Client: The target is a [ribosomal protein bS18]-alanine N-acetyltransferase from Neisseriaceae: MKTNRLAQPNDLADLQRIDTQSNPSAWTAAHFEAACTSPHDTVLVLQQQQHIVAFIVWQTVCDEMELHLIATDTAYRQQGCASALIEHMLHVAHQQNIARIFLEVRQSNHAAQQLYAKHGFVHIATRKNYYSNGENAWIMERLC

The starting design is a 64-residue minibinder: MEDIEEFGEEKVIKKIVKAYLRFAERIREEAVKSGSREVREDAVILYLEFRRILYRYFFRRRRQ

Where do they meet?

Consultant: The binder's second helix lies across several target strands. There the target offers hydrophobic Val61, Phe102, Ile124 and Ile139, acidic Glu64, Glu66, Glu104 and Glu141, and basic Arg100 and Arg127. The binder's first helix covers one edge, and its C-terminal end approaches the target's Ser38 to His40 loop. Every structure and outcome here is computed, and no binding has been measured.

Client: The first step mutates the binder's Val44 to Trp, Tyr55 to Asn and Arg63 to Tyr. Val44 rests on target Ile124, Ala125 and Ile139. Tyr55 hydrogen-bonds to target Ser38 and lies against His40, Gln59 and Val61, while Arg63 hydrogen-bonds to target Thr37. What happens?

Consultant: Computed binding drops sharply, with no reliable placement of the binder. Tryptophan may be too bulky for valine's spot, and asparagine lacks tyrosine's ring, but the effects cannot be separated.

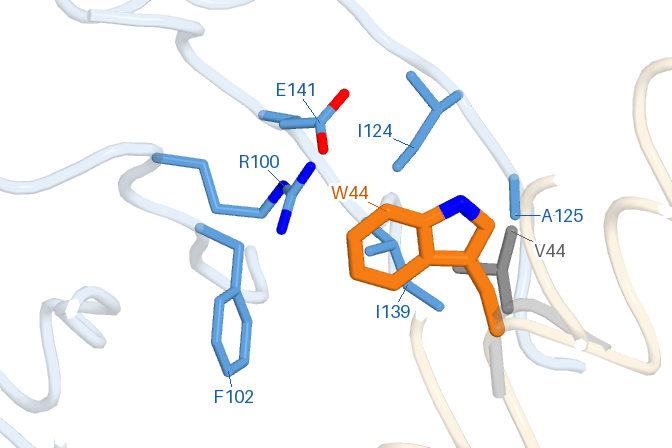
Val44 to Trp near target Phe102, Ile124, Ala125 and Ile139, with the old side chain gray, the new one orange and target residues blue. Here and below, any dashes link polar atoms that lie close in one sampled model; the discussion ignores those that don't recur across predictions.

Client: What about Glu49 to Leu with Tyr55 to His? Glu49 forms a salt bridge with target Arg127, and Tyr55 has its bond to target Ser38.

Consultant: The variant ranks lower. Leu49 only grazes target Arg127. His55 still lies against target His40, Gln59 and Val61, but the Ser38 bond is gone. Either lost polar interaction could be responsible.

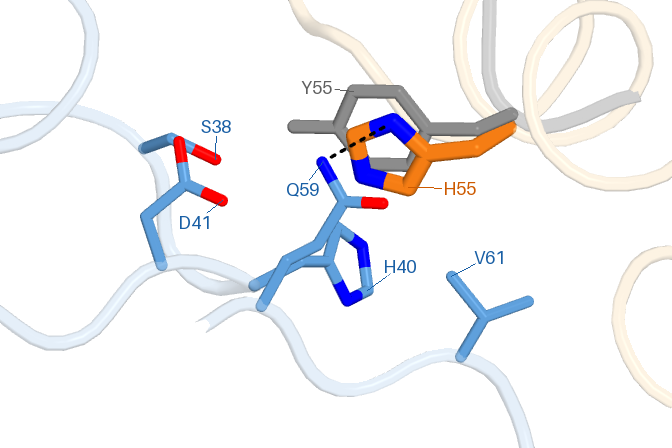
Tyr55 to His beside target Ser38, His40, Gln59 and Val61.

Client: And Glu25 to Leu, in the first helix? The glutamate makes a salt bridge with target Arg100.

Consultant: That is predicted to stabilize the complex, and it becomes the parent sequence, the design that further mutations build on and are compared with. Leu25 packs against target Arg100. An exposed salt bridge can be worth little because both charges give up water, so nonpolar contact with arginine's long side chain may serve better.

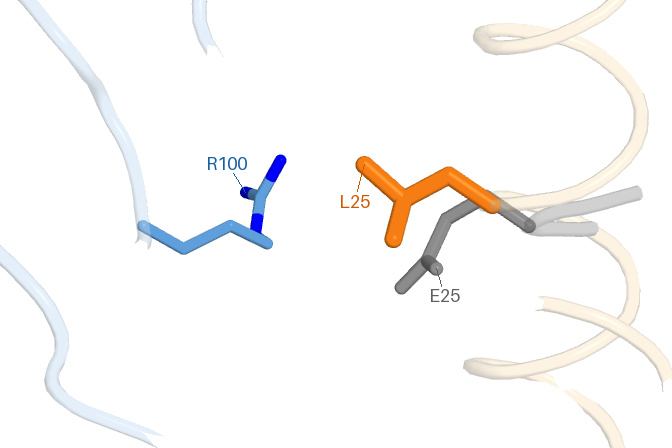
Glu25 to Leu beside target Arg100.

Client: Next come Tyr47 to Lys, Arg52 to Phe and Tyr55 to Asn. Tyr47 hydrogen-bonds to target Glu64 and leans on Phe102, Arg52 pairs with target Glu66 and Glu104, and Tyr55 reaches target Ser38 and His40.

Consultant: This is expected to be a much weaker binder. Lys47 pairs with target Glu64 but brings positive charge near Arg100. Phe52 finds no lasting contact, and Asn55 has only a hydrogen bond to target Gln59. Losing the original rings and the arginine's salt bridges probably outweighs these new bonds.

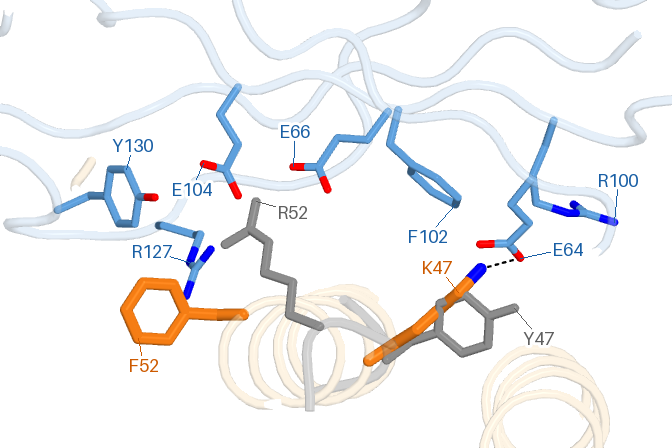
Tyr47 to Lys and Arg52 to Phe among target Glu64, Glu66, Arg100, Phe102 and Glu104.

Client: How does Leu48 to Glu fare? The leucine sits on target Phe102 and Ile139.

Consultant: It is predicted to be damaging. Glu48 still touches target Ile139 but loses Phe102, and the binder's Glu41 loses its hydrogen bond to the backbone of target Thr126. A charged group is probably costly on this hydrophobic patch.

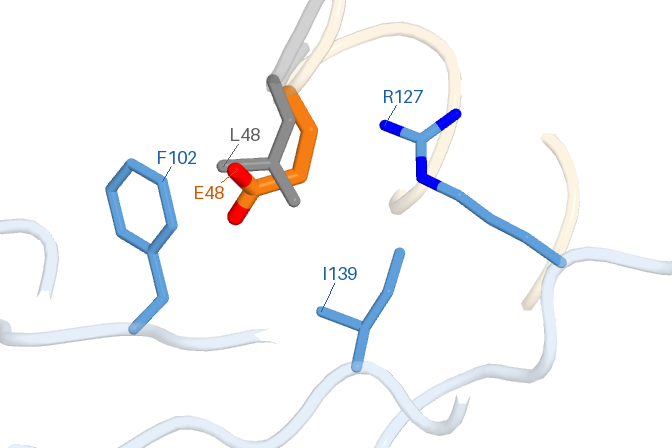
Leu48 to Glu beside target Phe102, Arg127 and Ile139.

Client: Take Met1 to Phe, Leu21 to Ile and Glu41 to Met. Only Glu41 has steady contacts, with target Ala125 and the Thr126 backbone.

Consultant: The design ranks far lower, and its position on the target is uncertain. A methionine side chain cannot replace glutamate as a strong hydrogen-bond acceptor, which makes position 41 a suspect, though the other mutations may contribute.

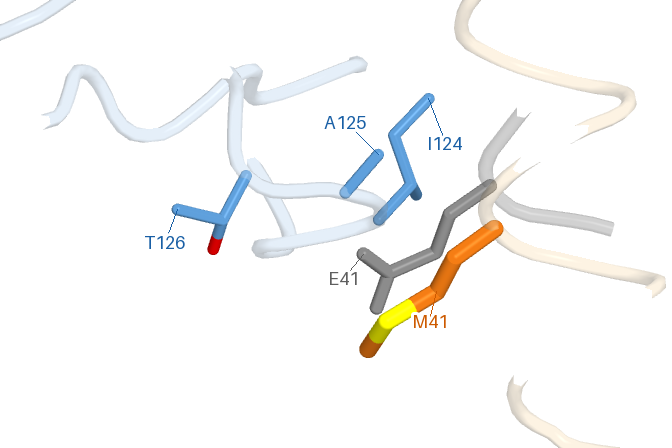
Glu41 to Met near target Ile124, Ala125 and Thr126.

Client: Suppose Arg28 goes to His, Leu48 to Phe and Arg51 to Leu. Arg28 pairs with target Glu141, Leu48 covers target Phe102 and Ile139, and Arg51 touches target Val61 while pairing with Glu64 and Glu66.

Consultant: These are predicted to destabilize the complex severely, leaving no dependable binding arrangement. Removing the arginines probably leaves the target's glutamates without partners, and the larger residue at 48 may add strain.

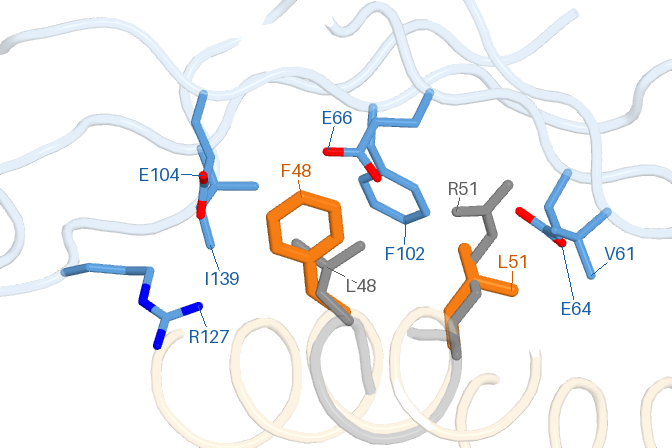
Leu48 to Phe and Arg51 to Leu near target Val61, Glu64, Glu66, Phe102 and Ile139.

Client: What of Lys14 to Glu, Arg62 to Met and Gln64 to Arg? Lys14 just brushes target Cys62, and the others have no regular partner.

Consultant: Computed binding goes up, and all three enter the parent sequence. Glu14 likewise only brushes target Cys62, while Met62 and Arg64 make no stable contact, so the contacts do not explain the gain.

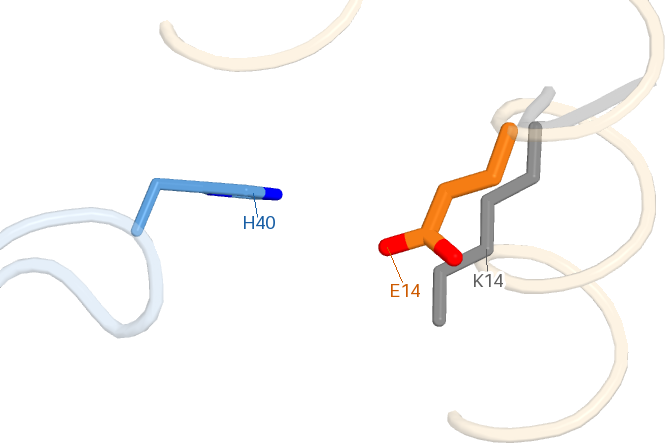
Lys14 to Glu with target His40.

Client: Now Leu21 to Tyr, Glu41 to Thr and Arg63 to Ala. Leu21 has no steady contact, Glu41 bonds to the backbone of target Thr126, and Arg63 now rests on target Ser38 and Pro39.

Consultant: Together they are predicted to be very damaging, and no trustworthy complex emerges. Threonine may be unable to reach the target backbone, or tyrosine may crowd the interface; no single cause is established.

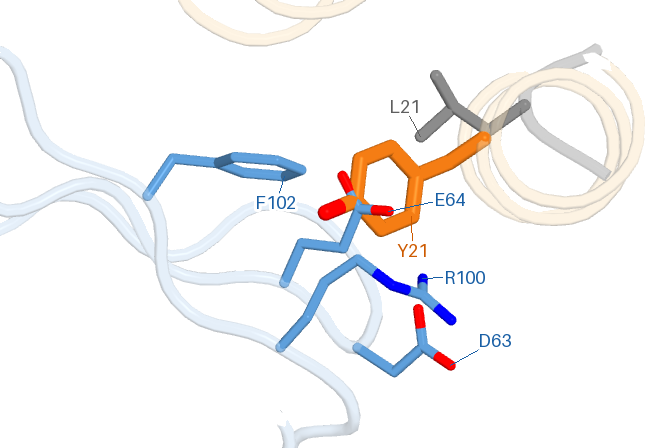
Leu21 to Tyr, with the variant laid onto the earlier design's pose, near target Asp63, Glu64, Arg100 and Phe102.

Client: And Phe23 to Glu with Val32 to Gly? Neither residue engages the target.

Consultant: The pair is predicted to be advantageous and is carried forward. The new residues do not engage it either, and the binder's Glu49 loses some packing against target Arg127. Any benefit is presumably indirect, perhaps through the binder's own fold.

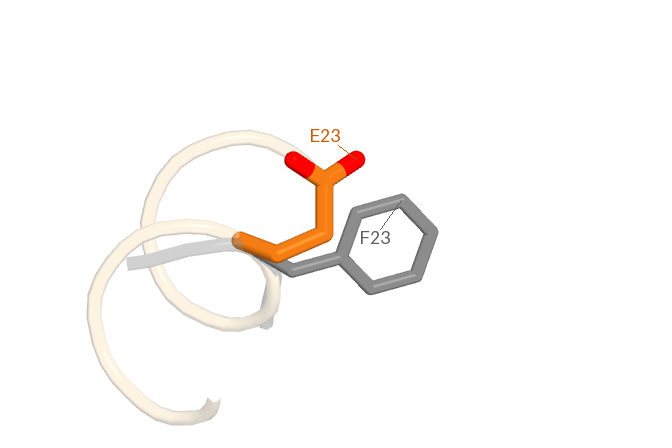
Phe23 to Glu, with no target residue close enough to draw.

Client: Another step combines Leu48 to Phe with Arg52 to Met. Leu48 sits on target Phe102 and Ile139; Arg52 pairs with target Glu66 and Glu104, close to the like charge of Arg127.

Consultant: Computed binding falls steeply. Phe48 keeps leucine's partners and adds target Glu66 and Glu104, but Met52 holds on to nothing, and the binder's Glu41 loses its backbone bond. As with phenylalanine at 52, lost charge pairing is a plausible cause, although crowding at 48 could also matter.

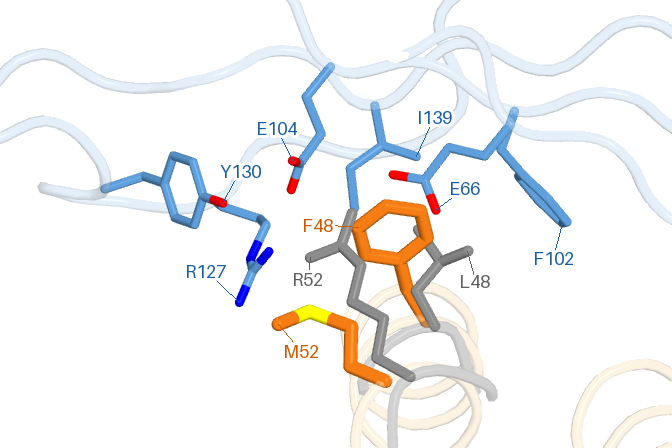
Leu48 to Phe and Arg52 to Met among target Glu66, Phe102, Glu104 and Ile139.

Client: What about Glu41 to Asp with Arg63 to Ser? Glu41 meets target Ala125 and Thr126, while Arg63 has no fixed partner in this parent sequence.

Consultant: They are predicted to be tolerated, with no real change in rank, and are not kept. Asp41 preserves both the packing on target Ala125 and the Thr126 backbone bond, suggesting that a shorter acid can do the job. Ser63 skims target Ser38 and Pro39.

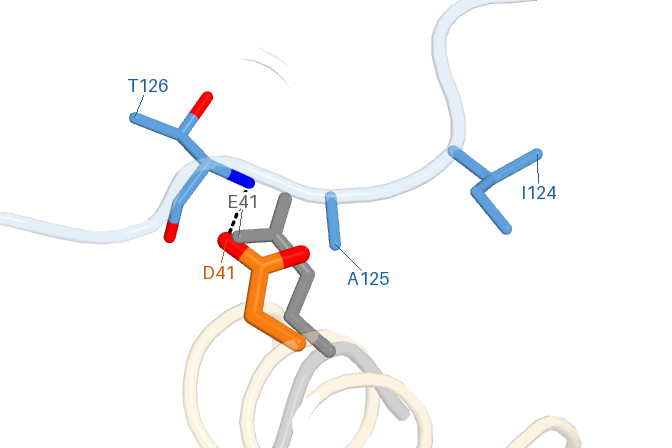
Glu41 to Asp beside target Ile124, Ala125 and Thr126.

Client: Then Val12 to Ile and Phe59 to Tyr? Val12 makes no steady contact, and Phe59 lies against target His40.

Consultant: Computed binding is essentially unchanged, so the parent sequence stays. Ile12 remains out of contact, and Tyr59 meets target His40 as before. Its added hydroxyl seems to contribute little.

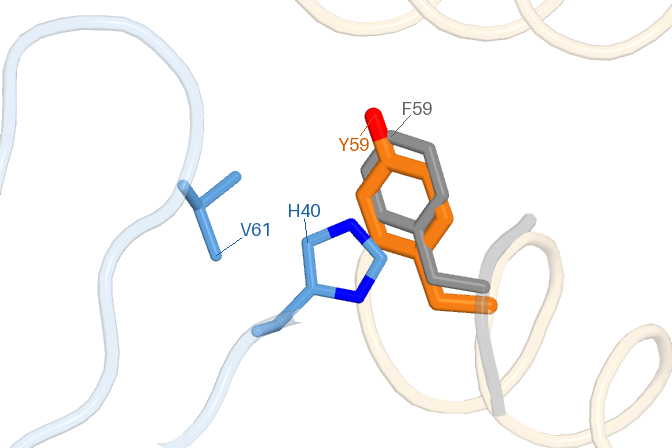
Phe59 to Tyr near target His40 and Val61.

Client: Consider Val44 to Tyr and Tyr55 to Gln. Val44 nestles against target Ile124, Ala125 and Ile139, and Tyr55 spans target Ser38, His40, Gln59 and Val61.

Consultant: The variant ranks much lower. Tyr44 retains only target Ile124. Gln55 hydrogen-bonds to target Gln59 and touches Val61, but loses Ser38 and His40. This fits a need for compactness at 44 and tyrosine's reach at 55, though neither position is changed alone.

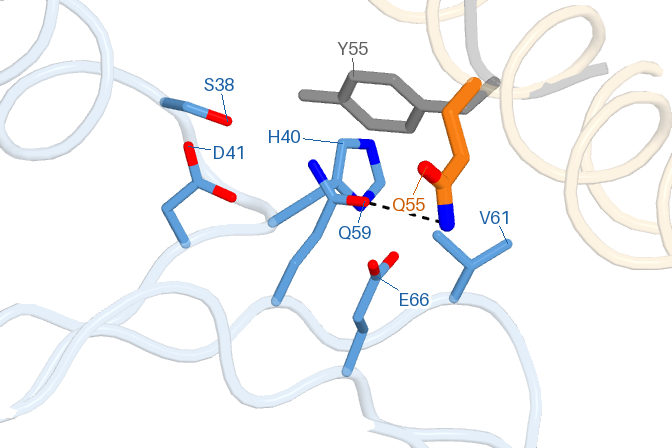
Tyr55 to Gln among target Ser38, His40, Gln59 and Val61.

Client: How about Glu41 to Arg and Glu49 to Asn? These acids engage the target's Thr126 backbone and Arg127, respectively.

Consultant: The pair is predicted to destabilize the complex greatly. Arg41 hardly reaches target Ala125 and Thr126, and Asn49 makes a hydrogen bond to target Arg127 in place of the salt bridge. Arginine is a donor where an acceptor seems needed, and the added positive charge may sit poorly near Arg127.

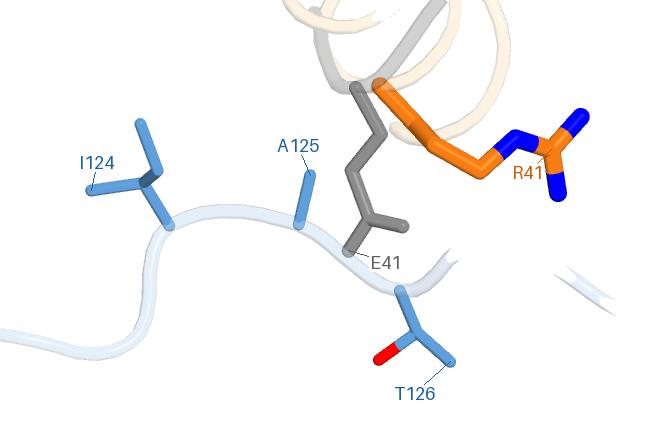
Glu41 to Arg near target Ile124, Ala125 and Thr126.

Client: And Glu10 to Asp alone? Glu10 makes a glancing contact with target His40.

Consultant: It ranks about level and is not adopted. The shorter Asp10 has no consistent contact, so that light touch probably matters little.

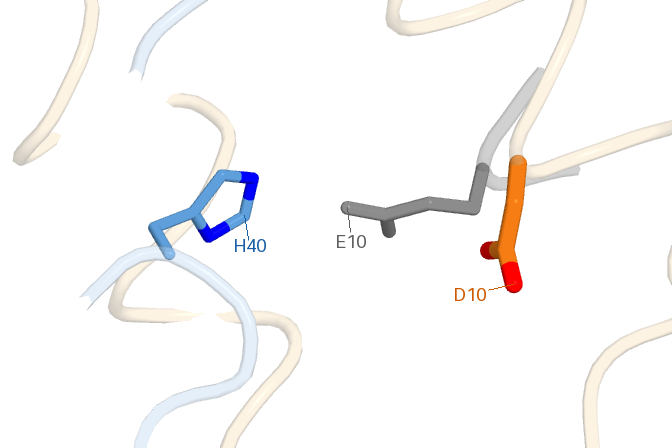
Glu10 to Asp near target His40.

Client: What does Arg28 to Tyr do? The arginine forms a salt bridge with target Glu141 and sits close to target Arg100, another positive charge.

Consultant: It is expected to give a far weaker binder. Tyr28 only grazes target Ile124 and Glu141, and the binder's Arg51 loses packing against target Glu64. Since this mutation stands alone, position 28 clearly matters to the prediction. The salt bridge is probably worth more than the nearby repulsion costs.

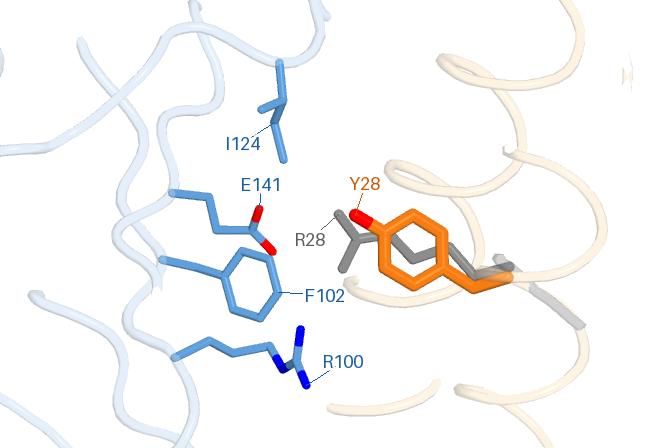
Arg28 to Tyr among target Arg100, Phe102, Ile124 and Glu141.

Client: Next are Gly8 to Glu, Arg26 to Lys and Phe59 to Leu. Only Phe59 touches the target, at His40.

Consultant: This design ranks higher and becomes the parent sequence. Leu59 contacts target His40 and Val61, the binder's Met62 settles against target Pro39 and His40, and its Arg63 meets target Thr37. In exchange, binder Val17 leaves target Cys62 and binder Tyr55 leaves target Val61. Leucine may let the tail fit better, or Glu8, which like Lys26 has no target partner, may steady the helix better than glycine.

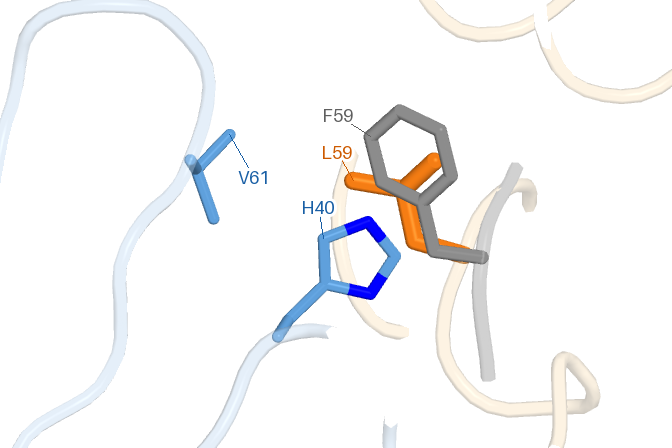
Phe59 to Leu beside target His40 and Val61.

Client: What about Asp3 to Thr, Glu41 to Asp and Arg63 to Ser? Asp3 has no partner, Glu41 meets target Ala125 and Thr126, and Arg63 now rests on target Thr37.

Consultant: Computed binding goes down. Asp41 keeps its contacts, Thr3 makes none, and Ser63 lies against target Ser38 and Pro39. However, the binder's Leu59 loses target His40 and Val61, and its Met62 loses target Pro39. Asp41 and Ser63 were tolerated earlier, so the cost may come from Thr3 or from disturbing this parent sequence's tail.

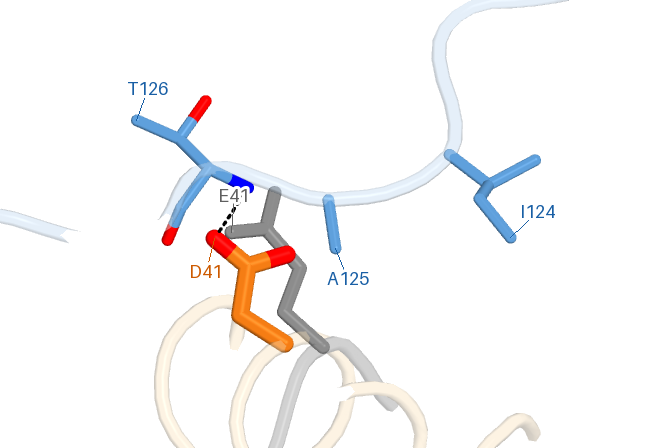
Glu41 to Asp with target Ile124, Ala125 and Thr126.

Client: Which design comes out best overall?

Consultant: The one carrying Gly8 to Glu, Lys14 to Glu, Phe23 to Glu, Glu25 to Leu, Arg26 to Lys, Val32 to Gly, Phe59 to Leu, Arg62 to Met and Gln64 to Arg: MEDIEEFEEEKVIEKIVKAYLREALKIREEAGKSGSREVREDAVILYLEFRRILYRYFLRRMRR

It ranks far higher than the start, with a confidently predicted interface. In this complex, binder Glu14 hydrogen-bonds to target His40, and binder Arg64 to the backbone of target Cys36, Thr37, Ser38 and Asp41. Neither interaction appears when those mutations first enter.

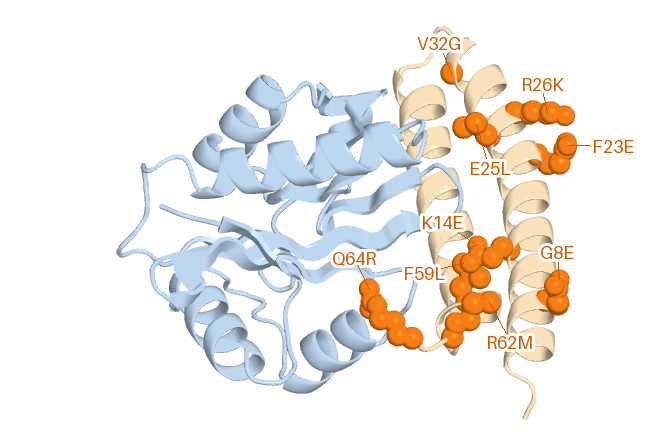
The whole final complex, with the target pale blue, the binder pale orange and side chains that differ from the start as orange spheres.

Client: So what does this target want from a binder?

Consultant: The predictions favor a hydrophobic center ringed by matched charges. Binder Val44 and Leu48 cover target Ile124, Ile139 and Phe102. Binder Tyr47 and Tyr55 combine ring packing with hydrogen bonds to target Glu64 and Ser38. Arginines suit binder positions 28, 51 and 52, facing target Glu141, Glu64, Glu66 and Glu104, while acids suit 41 and 49, facing the target's Thr126 backbone and Arg127. At the edges, the predictions favor leucine at 25 against target Arg100, and a tail with Leu59, Met62 and Arg64 along the target's His40 loop.

They disfavor an acid at 48 and tyrosine at 28, each shown by a lone mutation. Less certainly, because the mutations come in groups, they argue against large rings at 44 or 48, replacing either interface tyrosine, and removing the charges at 41, 49, 51 or 52.